The target is a DUF4625 domain-containing protein from an Ignavibacteriota bacterium, possibly just one domain of it. The site lies mostly on beta strands, where acidic side chains are interspersed with aromatic and aliphatic ones.

Target sequence: MKFVNFLLLFTFLLVTSCSNKPEPNLELFSPEAFAFDVGDYWEVNAEVYAKGFDYKESGDTVISKLVYWIDLVSPKGDTLKSIFDDSIEEYSNKVIPEMSLEAQLEIDTSYVKGNYKFIFNVKDDISKQKKSITAKFELE

The starting design, an 87-residue minibinder: MRTRKQPSTPSGRLLSHIELKLRQLFPLAAKARREGNAPSDEELVRMSEEVVRELVAEAGLSEDEARRYIGQVEDLIAQLFELLERQ

Structure prediction before any mutation:
């Protein structure tokens, strides 16, 4: 009787120890972009949040890395590819639940006034998942 | 077209995020002024400081740390008021 109960407890512990890491599922949300006329140009600030990206472990450290680039869509629909690029490599003692991906651009007065879009392209450098999302802004 | 990269440290990224939110607030204030619904300068200062306090609190940091971040962005807030006056 005690041997059987000990064996059942032992088996239960082994089963629970096999499950530890959720499948990565990169998601982008809350895209924003705002233009401010500073005289000689527009200062455009933009942001998107990312969650569900993967991580790797190195000792007690958790590492996540996102790479992102932005395409600009003009009011007529013409696209300038990769007008901004950056990456964030974050080190922590715990899993990082989300990151803010930011961009600041200076757009000169040769650009026509009107409604523009940023396409944020985000790649998780660990899972290799890639997602895109749009942030709209106006040059007035 | 000129661009600016994100800082590499967590504290630098928090400051950058605060600055971004302030740069979002002032264009909205400029639009509101053109429409006759503007906050006063005093209200906009209070709103700016509240942005800092909320973001510092979300980062799990103290009110003392929030006051330090408010001090760090004083020059930016002054610049944004100058730009707002030109609108």
């Amino acid at each position: 009787m005690k041997f059987v109960n000990f064996l059942l407890l032992f088996t239960f512990l082994l089963v629970t120890s096999c499950s530890n890491k959720p499948e990565p599922n990169l998601e982008l949300f809350s895209p924003e972009a705002f233009a401010f006329d500073v005289g000689d140009y527009w200062e455009v600030n933009a942001e998107v949040y990312a969650k569900g990206f993967d991580y790797k472990e190195s000792g007690d450290t958790v590492i996540s890395k996102l790479v992102y680039w932005i395409d600009l869509v003009s009011p007529k629909g013409d696209t300038l590819k990769s007008i901004f690029d950056d990456s964030i490599e974050e080190y922590s003692n715990k899993v990082i639940p989300e990151m803010s991906l930011e961009a600041q651009l200076e757009i000169d007065t040769s650009y026509v006034k009107g409604n523009y879009k940023f396409i944020f392209n985000v790649k998780d450098d660990i899972s290799k998942q890639k997602k895109s999302i749009t942030a709209k802004f106006e040059l007035e | 077209m000129r661009t600016r990269k994100q800082p590499s440290t967590p504290s630098g990224r928090l400051l950058s995020h605060i600055e971004l939110k302030l740069r979002q607030l002032f264009p909205l204030a400029a639009k509101a002024r053109r429409e006759g619904n503007a906050p006063s300068d005093e209200e906009l200062v209070r709103m700016s400081e509240e942005v800092v306090r909320e973001l510092v609190a979300e980062a799990g940091l103290s009110e003392d740390e929030a006051r330090r971040y408010i001090g760090q962005v004083e020059d930016l807030i002054a610049q944004l008021f100058e730009l707002l006056e030109r609108q």

All structures and outcomes here are computed by a structural model, so they are plausible but unmeasured.

At the start, binder residues 2 to 4 form a short strand paired with the target's backbone at Gln104 and Glu106. The binder's first helix runs across the sheet from target Glu90 to Phe34 and Phe36, and the end of its third helix rests on target Phe36 and Val38.

Round 1 changes Gln24 to Phe in the binder's first helix and Leu83 to Ala in its third. The glutamine lies against target Phe34, the leucine against Phe36 and Val38. The variant is predicted to bind more tightly than the starting design and becomes the running best. Phe24 spreads over target Glu32, Phe34, Asn45, Ala46 and Glu47, while Ala83 keeps the leucine's partners. The ring's wider coverage is a plausible reason, though neither edit is tested alone.

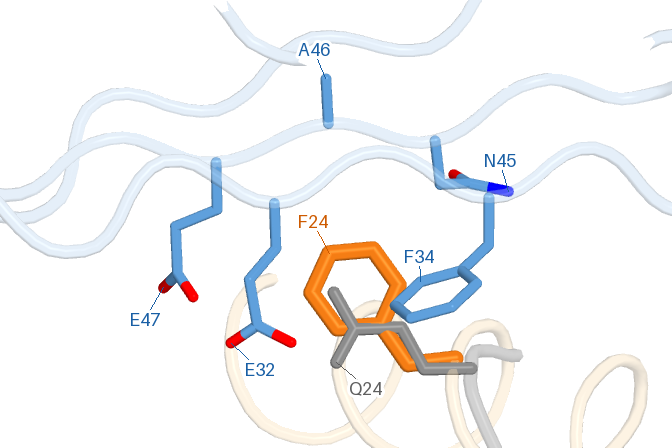
Gln24 to Phe among target Glu32, Phe34, Asn45 and Glu47, with the old side chain gray, the new one orange and target residues blue. In every panel, a dashed line is a polar contact in that particular model; the text goes by what most predictions agree on, which may be fewer bonds.

Round 2 changes His17 to Met and Phe24 to Tyr, both in the first helix. His17 hydrogen-bonds to target Glu47, and Phe24 covers the patch just described. Introducing the pair is expected to lower binding sharply. The binder can no longer be placed reliably, so contacts offer no explanation; losing a polar partner for Glu47 or having to accommodate a hydroxyl could each be costly.

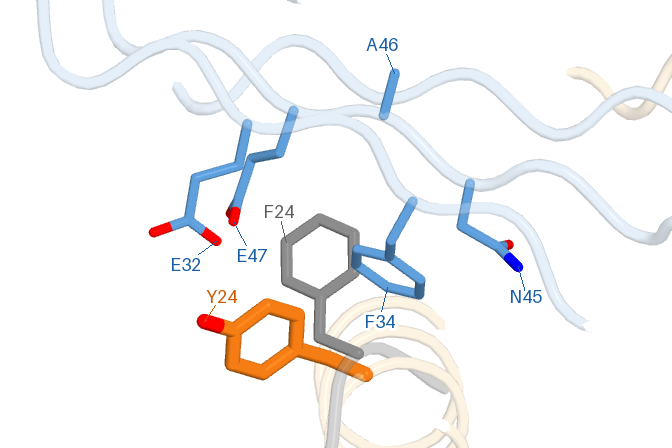
Phe24 to Tyr, with target Glu32, Phe34, Asn45 and Glu47.

Round 3 combines Met1 to Phe with Phe26 to Asp. The terminal methionine nestles among target Ile83, Leu105, Ile107 and Tyr111, and Phe26, in the first helix, meets target Phe36. These edits make for a much worse predicted binder, with no dependable placement. I would suspect the carboxylate put beside an aromatic ring, but either edit could be responsible.

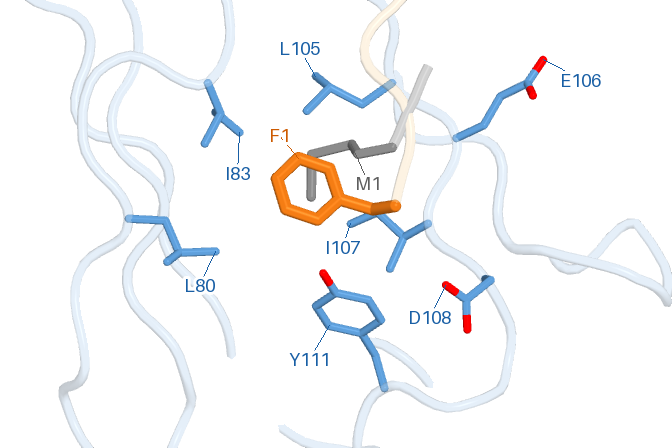
Met1 to Phe, with target Ile83, Leu105, Ile107 and Tyr111.

Round 4 changes Pro27 to Tyr, where the first helix touches target Phe34 and Phe36. As far as predicted binding goes, the edit is beneficial, and it is carried forward. Tyr27 lies against target Phe34, which binder Arg23 now reaches too. An aromatic partner probably suits that ring, and removing a proline may also steady the helix.

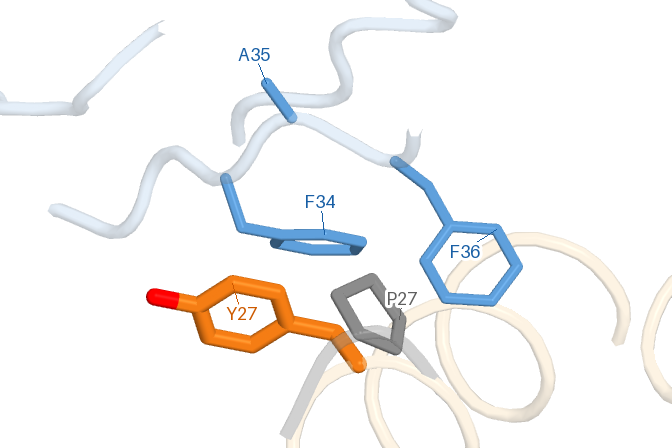
Pro27 to Tyr, beside target Phe34 and Phe36.

Round 5 changes Leu84 to Asp and Gln87 to Asp at the binder's C-terminal end. Leu84 grazes target Phe36, while Gln87 rests on it and hydrogen-bonds to the backbone of target Asp37. The modelled complex is less tight than that of the running best. Neither aspartate holds a contact, and binder Leu80 and Ala83 also leave target Phe36. Negative charge probably sits badly on this aromatic patch with its acidic neighbours.

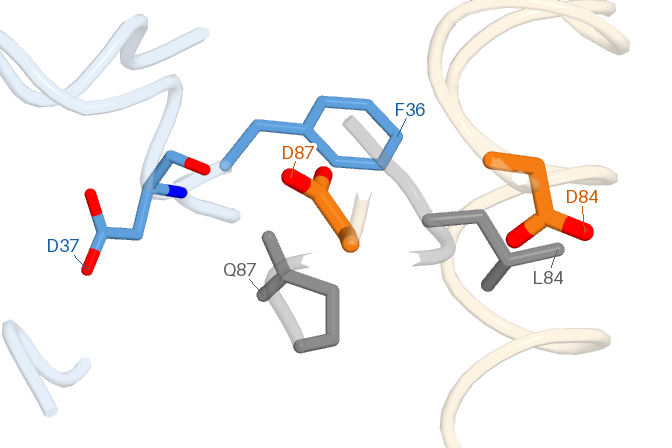
Leu84 to Asp and Gln87 to Asp, near target Phe36 and Asp37.

Round 6 pairs Leu20 to Val with Gln87 to Ile. Leu20 reaches from the first helix to target Glu47 and Glu102, and Gln87 meets target Phe36 and Asp37. Introducing both is predicted to lower binding greatly. Val20 only brushes the sheet, and Ile87 finds no lasting partner. Valine may be too short, and isoleucine cannot make glutamine's side-chain hydrogen bond.

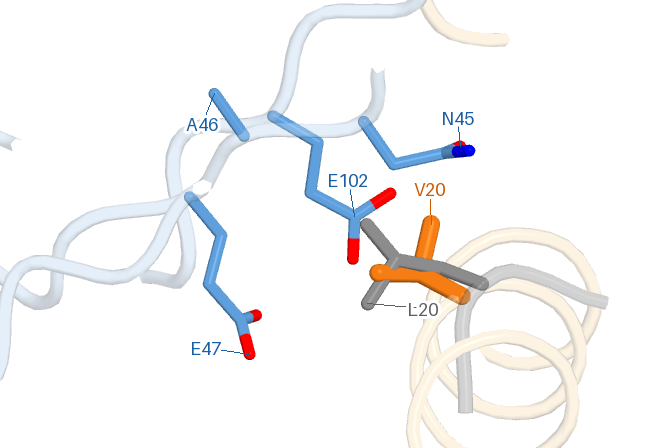
Leu20 to Val, with target Asn45, Glu47 and Glu102.

Round 7 changes Leu20 to Phe, again starting from contacts with target Glu47 and Glu102. In the model this makes for an essentially unchanged binder, so leucine stays. The ring covers target Glu32, Phe34, Asn45, Ala46 and Glu47 but gives up Glu102. Binder Phe24 already serves this patch, which may be why the wider reach adds nothing.

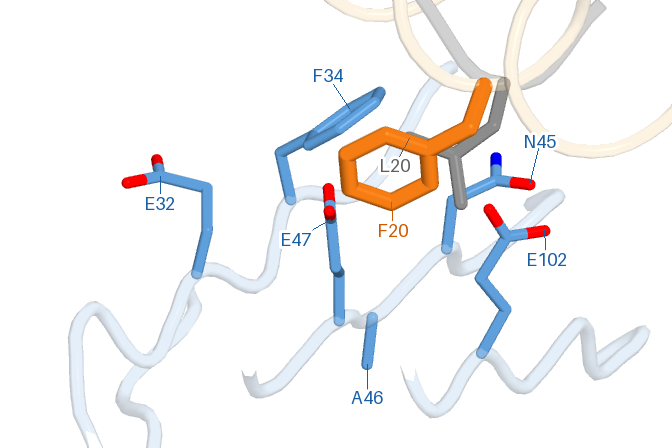
Leu20 to Phe, with target Glu32, Phe34, Glu47 and Glu102.

Round 8 changes Arg13 to Met and Arg23 to Gln along the first helix. Arg13 forms a salt bridge with target Glu90; Arg23 forms one with target Glu43 and leans on Phe34. For predicted binding, the combination is strongly detrimental. Met13 hardly reaches the target, while Gln23 keeps target Phe34 and hydrogen-bonds to Asn45. A neutral hydrogen bond seems a poor exchange for charge pairing on so acidic a surface.

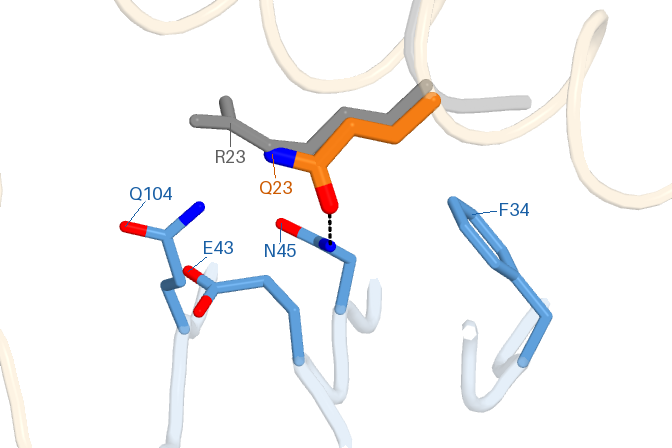
Arg23 to Gln, with target Phe34, Glu43 and Asn45.

Round 9 makes the single edit Arg23 to Met, replacing the partner of target Glu43 and Phe34. The variant is predicted to bind far less tightly than the running best. Met23 settles on target Phe36 and the whole binder shifts, parting its Arg13 from target Glu90 and its His17 from target Glu102. The arginine's salt bridge apparently helps hold the helix in register.

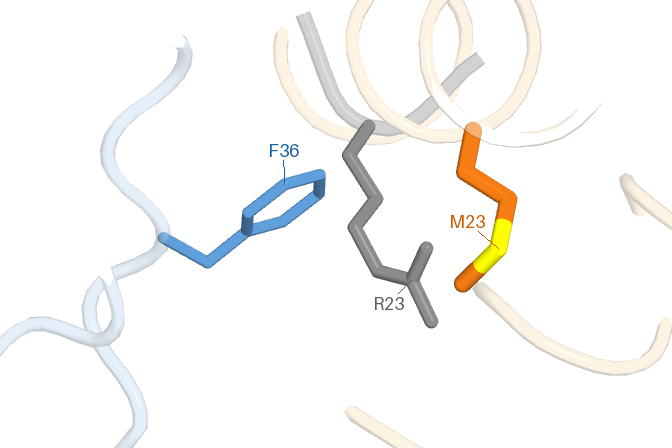
Arg23 to Met near target Phe36, with the old binder laid onto the new pose.

Round 10 combines Met1 to Phe with Leu20 to Lys. Met1 sits in the hydrophobic cluster around target Ile83 and Leu105, and Leu20 against target Glu47 and Glu102. Introducing these is expected to lower binding substantially. Phe1 gains target Leu72 and Leu80 but loses Leu105, and Lys20 lies along both glutamates without forming a salt bridge. The contacts do not readily explain so large a loss, though a partly buried, unpaired charge could contribute.

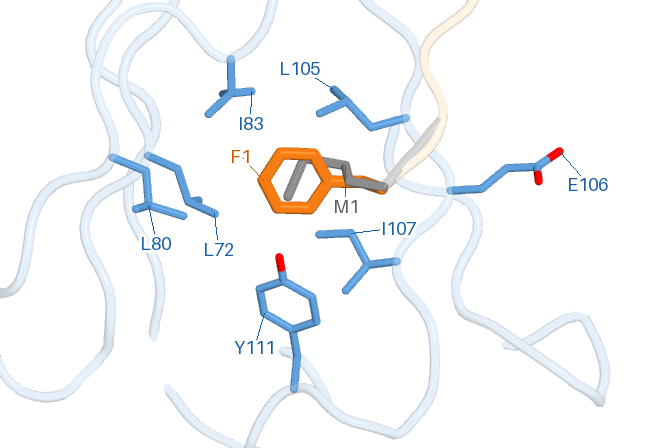
Met1 to Phe, with target Leu72, Leu80, Ile83, Leu105 and Tyr111.

Round 11 changes Ala30 to Gly in the first helix and Leu84 to Met in the third; both old residues just skim target Phe36. The result is a binder of about the same predicted strength, and neither edit is kept. Neither new residue has a persistent contact, although binder Tyr27 now reaches target Phe36. Both positions look peripheral.

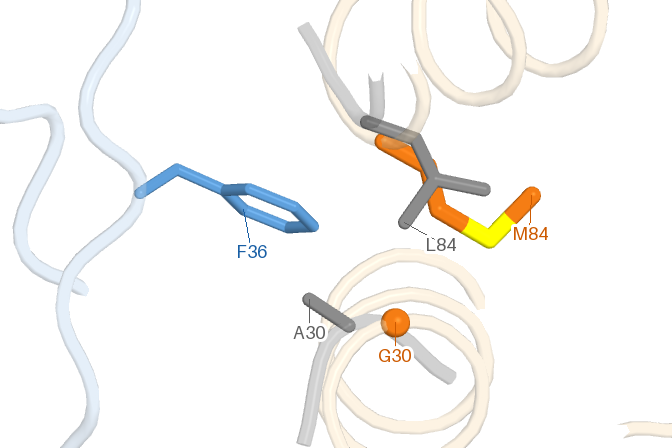
Ala30 to Gly and Leu84 to Met, near target Phe36.

Round 12 changes Arg2 to His and Ala83 to Leu. Arg2 pairs through its backbone with target Glu106, and Ala83 touches target Phe36 and Val38. As far as modelled binding goes, the pair is beneficial, and it gives the new running best. Both positions keep their partners, while binder Leu20 gains target Phe34 and Asn45, and binder His17 settles against target Tyr49. The restored leucine may fill its hydrophobic patch better, but this round cannot separate the edits.

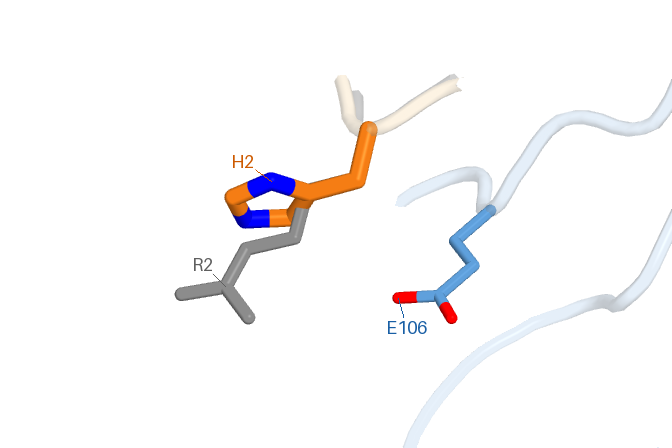
Arg2 to His, beside target Glu106.

Round 13 changes His17 to Ser and Tyr27 to Arg. His17 now hydrogen-bonds to target Tyr49 and Glu102, and Tyr27 lies across target Phe34 and Phe36. The predicted complex is much less tight than that of the running best. Ser17 keeps only Glu102. Arg27 stays on Phe34 and forms a salt bridge with target Glu32, but leaves Phe36, and binder Arg34 loses target Glu140. The new ion pair seemingly cannot repay these losses.

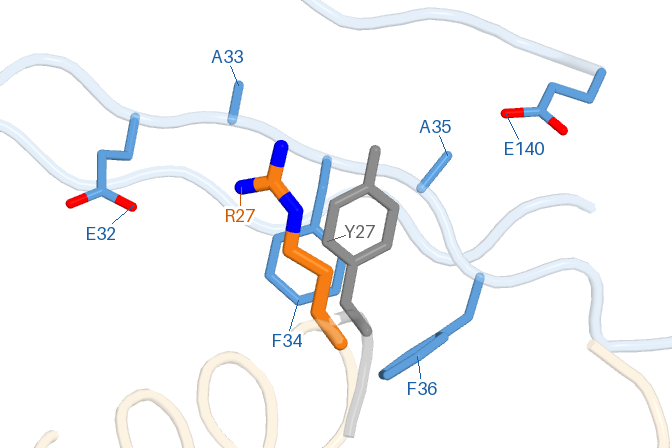
Tyr27 to Arg, with target Glu32, Phe34, Phe36 and Glu140.

Round 14 changes Lys21 to Leu in the first helix, where the lysine forms a salt bridge with target Glu47 and a hydrogen bond with Tyr49. Introducing leucine is predicted to lower binding severely. No trustworthy arrangement of the complex emerges, but a hydrocarbon side chain can make neither interaction, which is the likely cause.

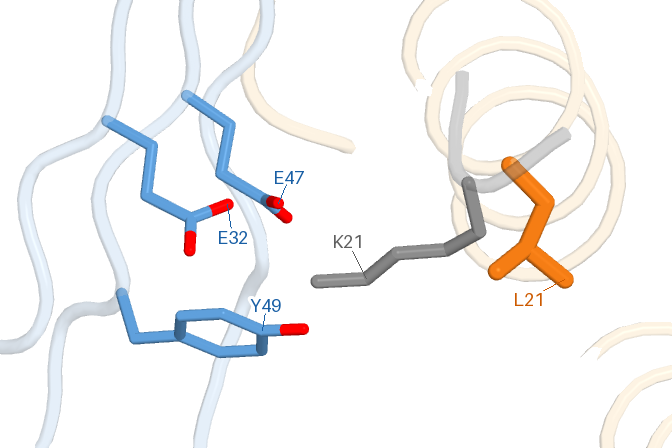
Lys21 to Leu near target Glu32, Glu47 and Tyr49, with the variant laid onto the earlier design's pose.

Round 15 changes Arg23 to Phe. The arginine lies along target Phe34 and Phe36 and pairs with Glu43. This makes for a far worse binder in the model, which cannot settle on a placement. Aromatic neighbours are apparently not enough: as with glutamine and methionine, the charge that answers Glu43 is missing.

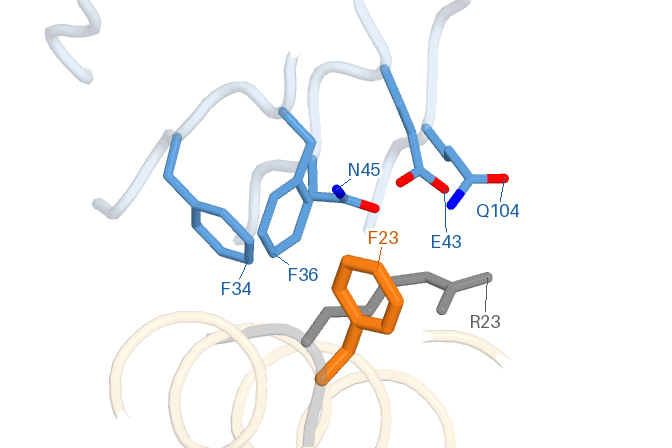
Arg23 to Phe near target Phe34, Phe36 and Glu43, with the variant laid onto the earlier design's pose.

Round 16 pairs His2 to Ala with Leu20 to Phe. His2 runs alongside target Glu106, and Leu20 touches target Phe34, Asn45, Glu47 and Glu102. For predicted binding the pair is roughly neutral, and the running best stands. Ala2 keeps the backbone hydrogen bond, which presumably needs little from the side chain, and Phe20 trades target Glu102 for Ala46.

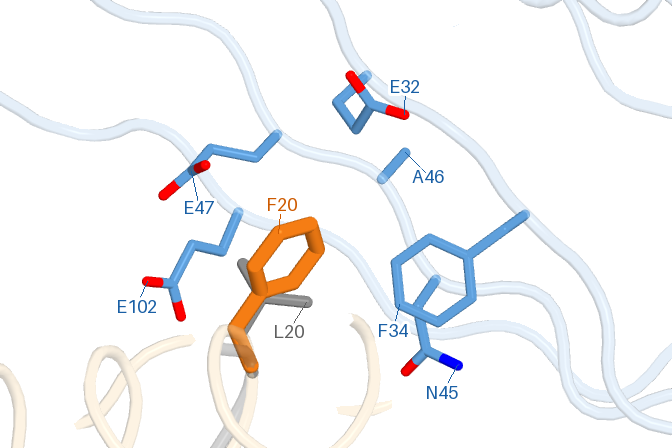
Leu20 to Phe, with target Phe34, Asn45, Ala46, Glu47 and Glu102.

Round 17 changes Arg13 to Gln and Arg86 to Glu. Arg13 lies on target Ile88 and pairs with Glu90, while Arg86, in the third helix, touches target Asp37 and Val38. The variant is expected to bind far less tightly than the running best. Gln13 keeps Ile88 without the salt bridge, and Glu86 comes away from the target. Making the binder more negative probably works against it at both of these acidic spots.

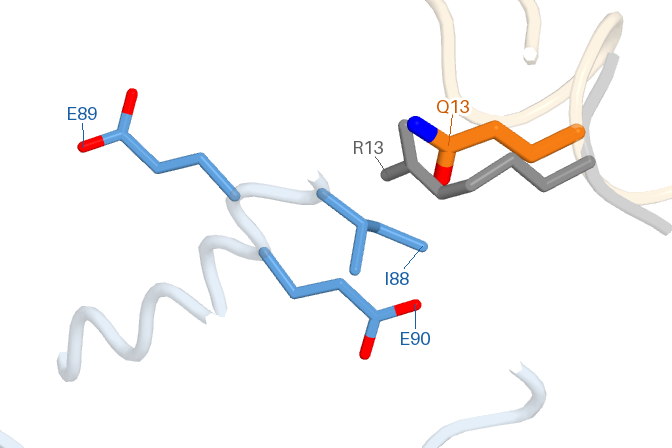
Arg13 to Gln, with target Ile88, Glu89 and Glu90.

Round 18 changes His2 to Arg and Lys5 to Asn. His2 pairs with target Glu106; Lys5, just beyond the strand, engages both the carboxylate and the backbone of target Asp85 and touches Asp86. Introducing both is predicted to leave binding about intact, and they are not kept. The strand pairing survives, and Asn5 retains the backbone bond while adding a hydrogen bond to target Asp86, perhaps compensating for the lost salt bridge.

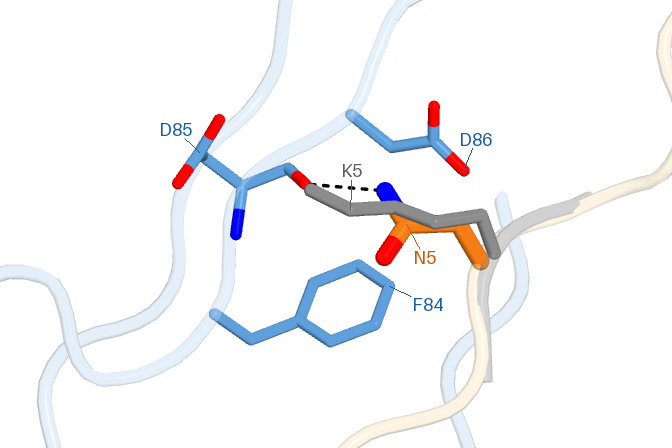
Lys5 to Asn, with target Phe84, Asp85 and Asp86.

The best design overall comes from round 12 and is predicted to bind far better than the start. It carries Arg2 to His, Gln24 to Phe and Pro27 to Tyr, with Leu83 restored.

Its sequence: MHTRKQPSTPSGRLLSHIELKLRFLFYLAAKARREGNAPSDEELVRMSEEVVRELVAEAGLSEDEARRYIGQVEDLIAQLFELLERQ

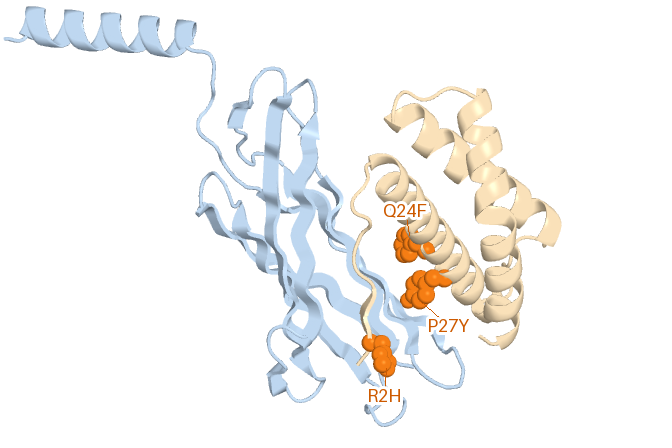
The final complex, target pale blue and binder pale orange, with the side chains that differ from the start as orange spheres.

The predictions favor a binder whose first helix answers the target's acids with positive charge: Arg23 for target Glu43, Lys21 for Glu47 and probably Arg13 for Glu90, although Arg13 is only ever edited in company. They also favor aromatic cover for target Phe34 and Phe36, supplied by binder Phe24 and Tyr27, with Leu83 on Phe36 and Val38. Binder position 20 accepts leucine or phenylalanine, and position 17 appears to suit histidine, which reaches both target Tyr49 and Glu102. The short strand pairs through its backbone, and positions 2 and 5 tolerate the substitutions that preserve their bonds to the target's backbone.

The clearest thing to avoid, on these predictions, is exchanging binder Lys21 or Arg23 for a hydrophobic residue. Paired edits also argue, less decisively, against phenylalanine at position 1, valine or lysine at 20, tyrosine at 24, arginine at 27, and acidic side chains facing the target around Phe36 and Asp37.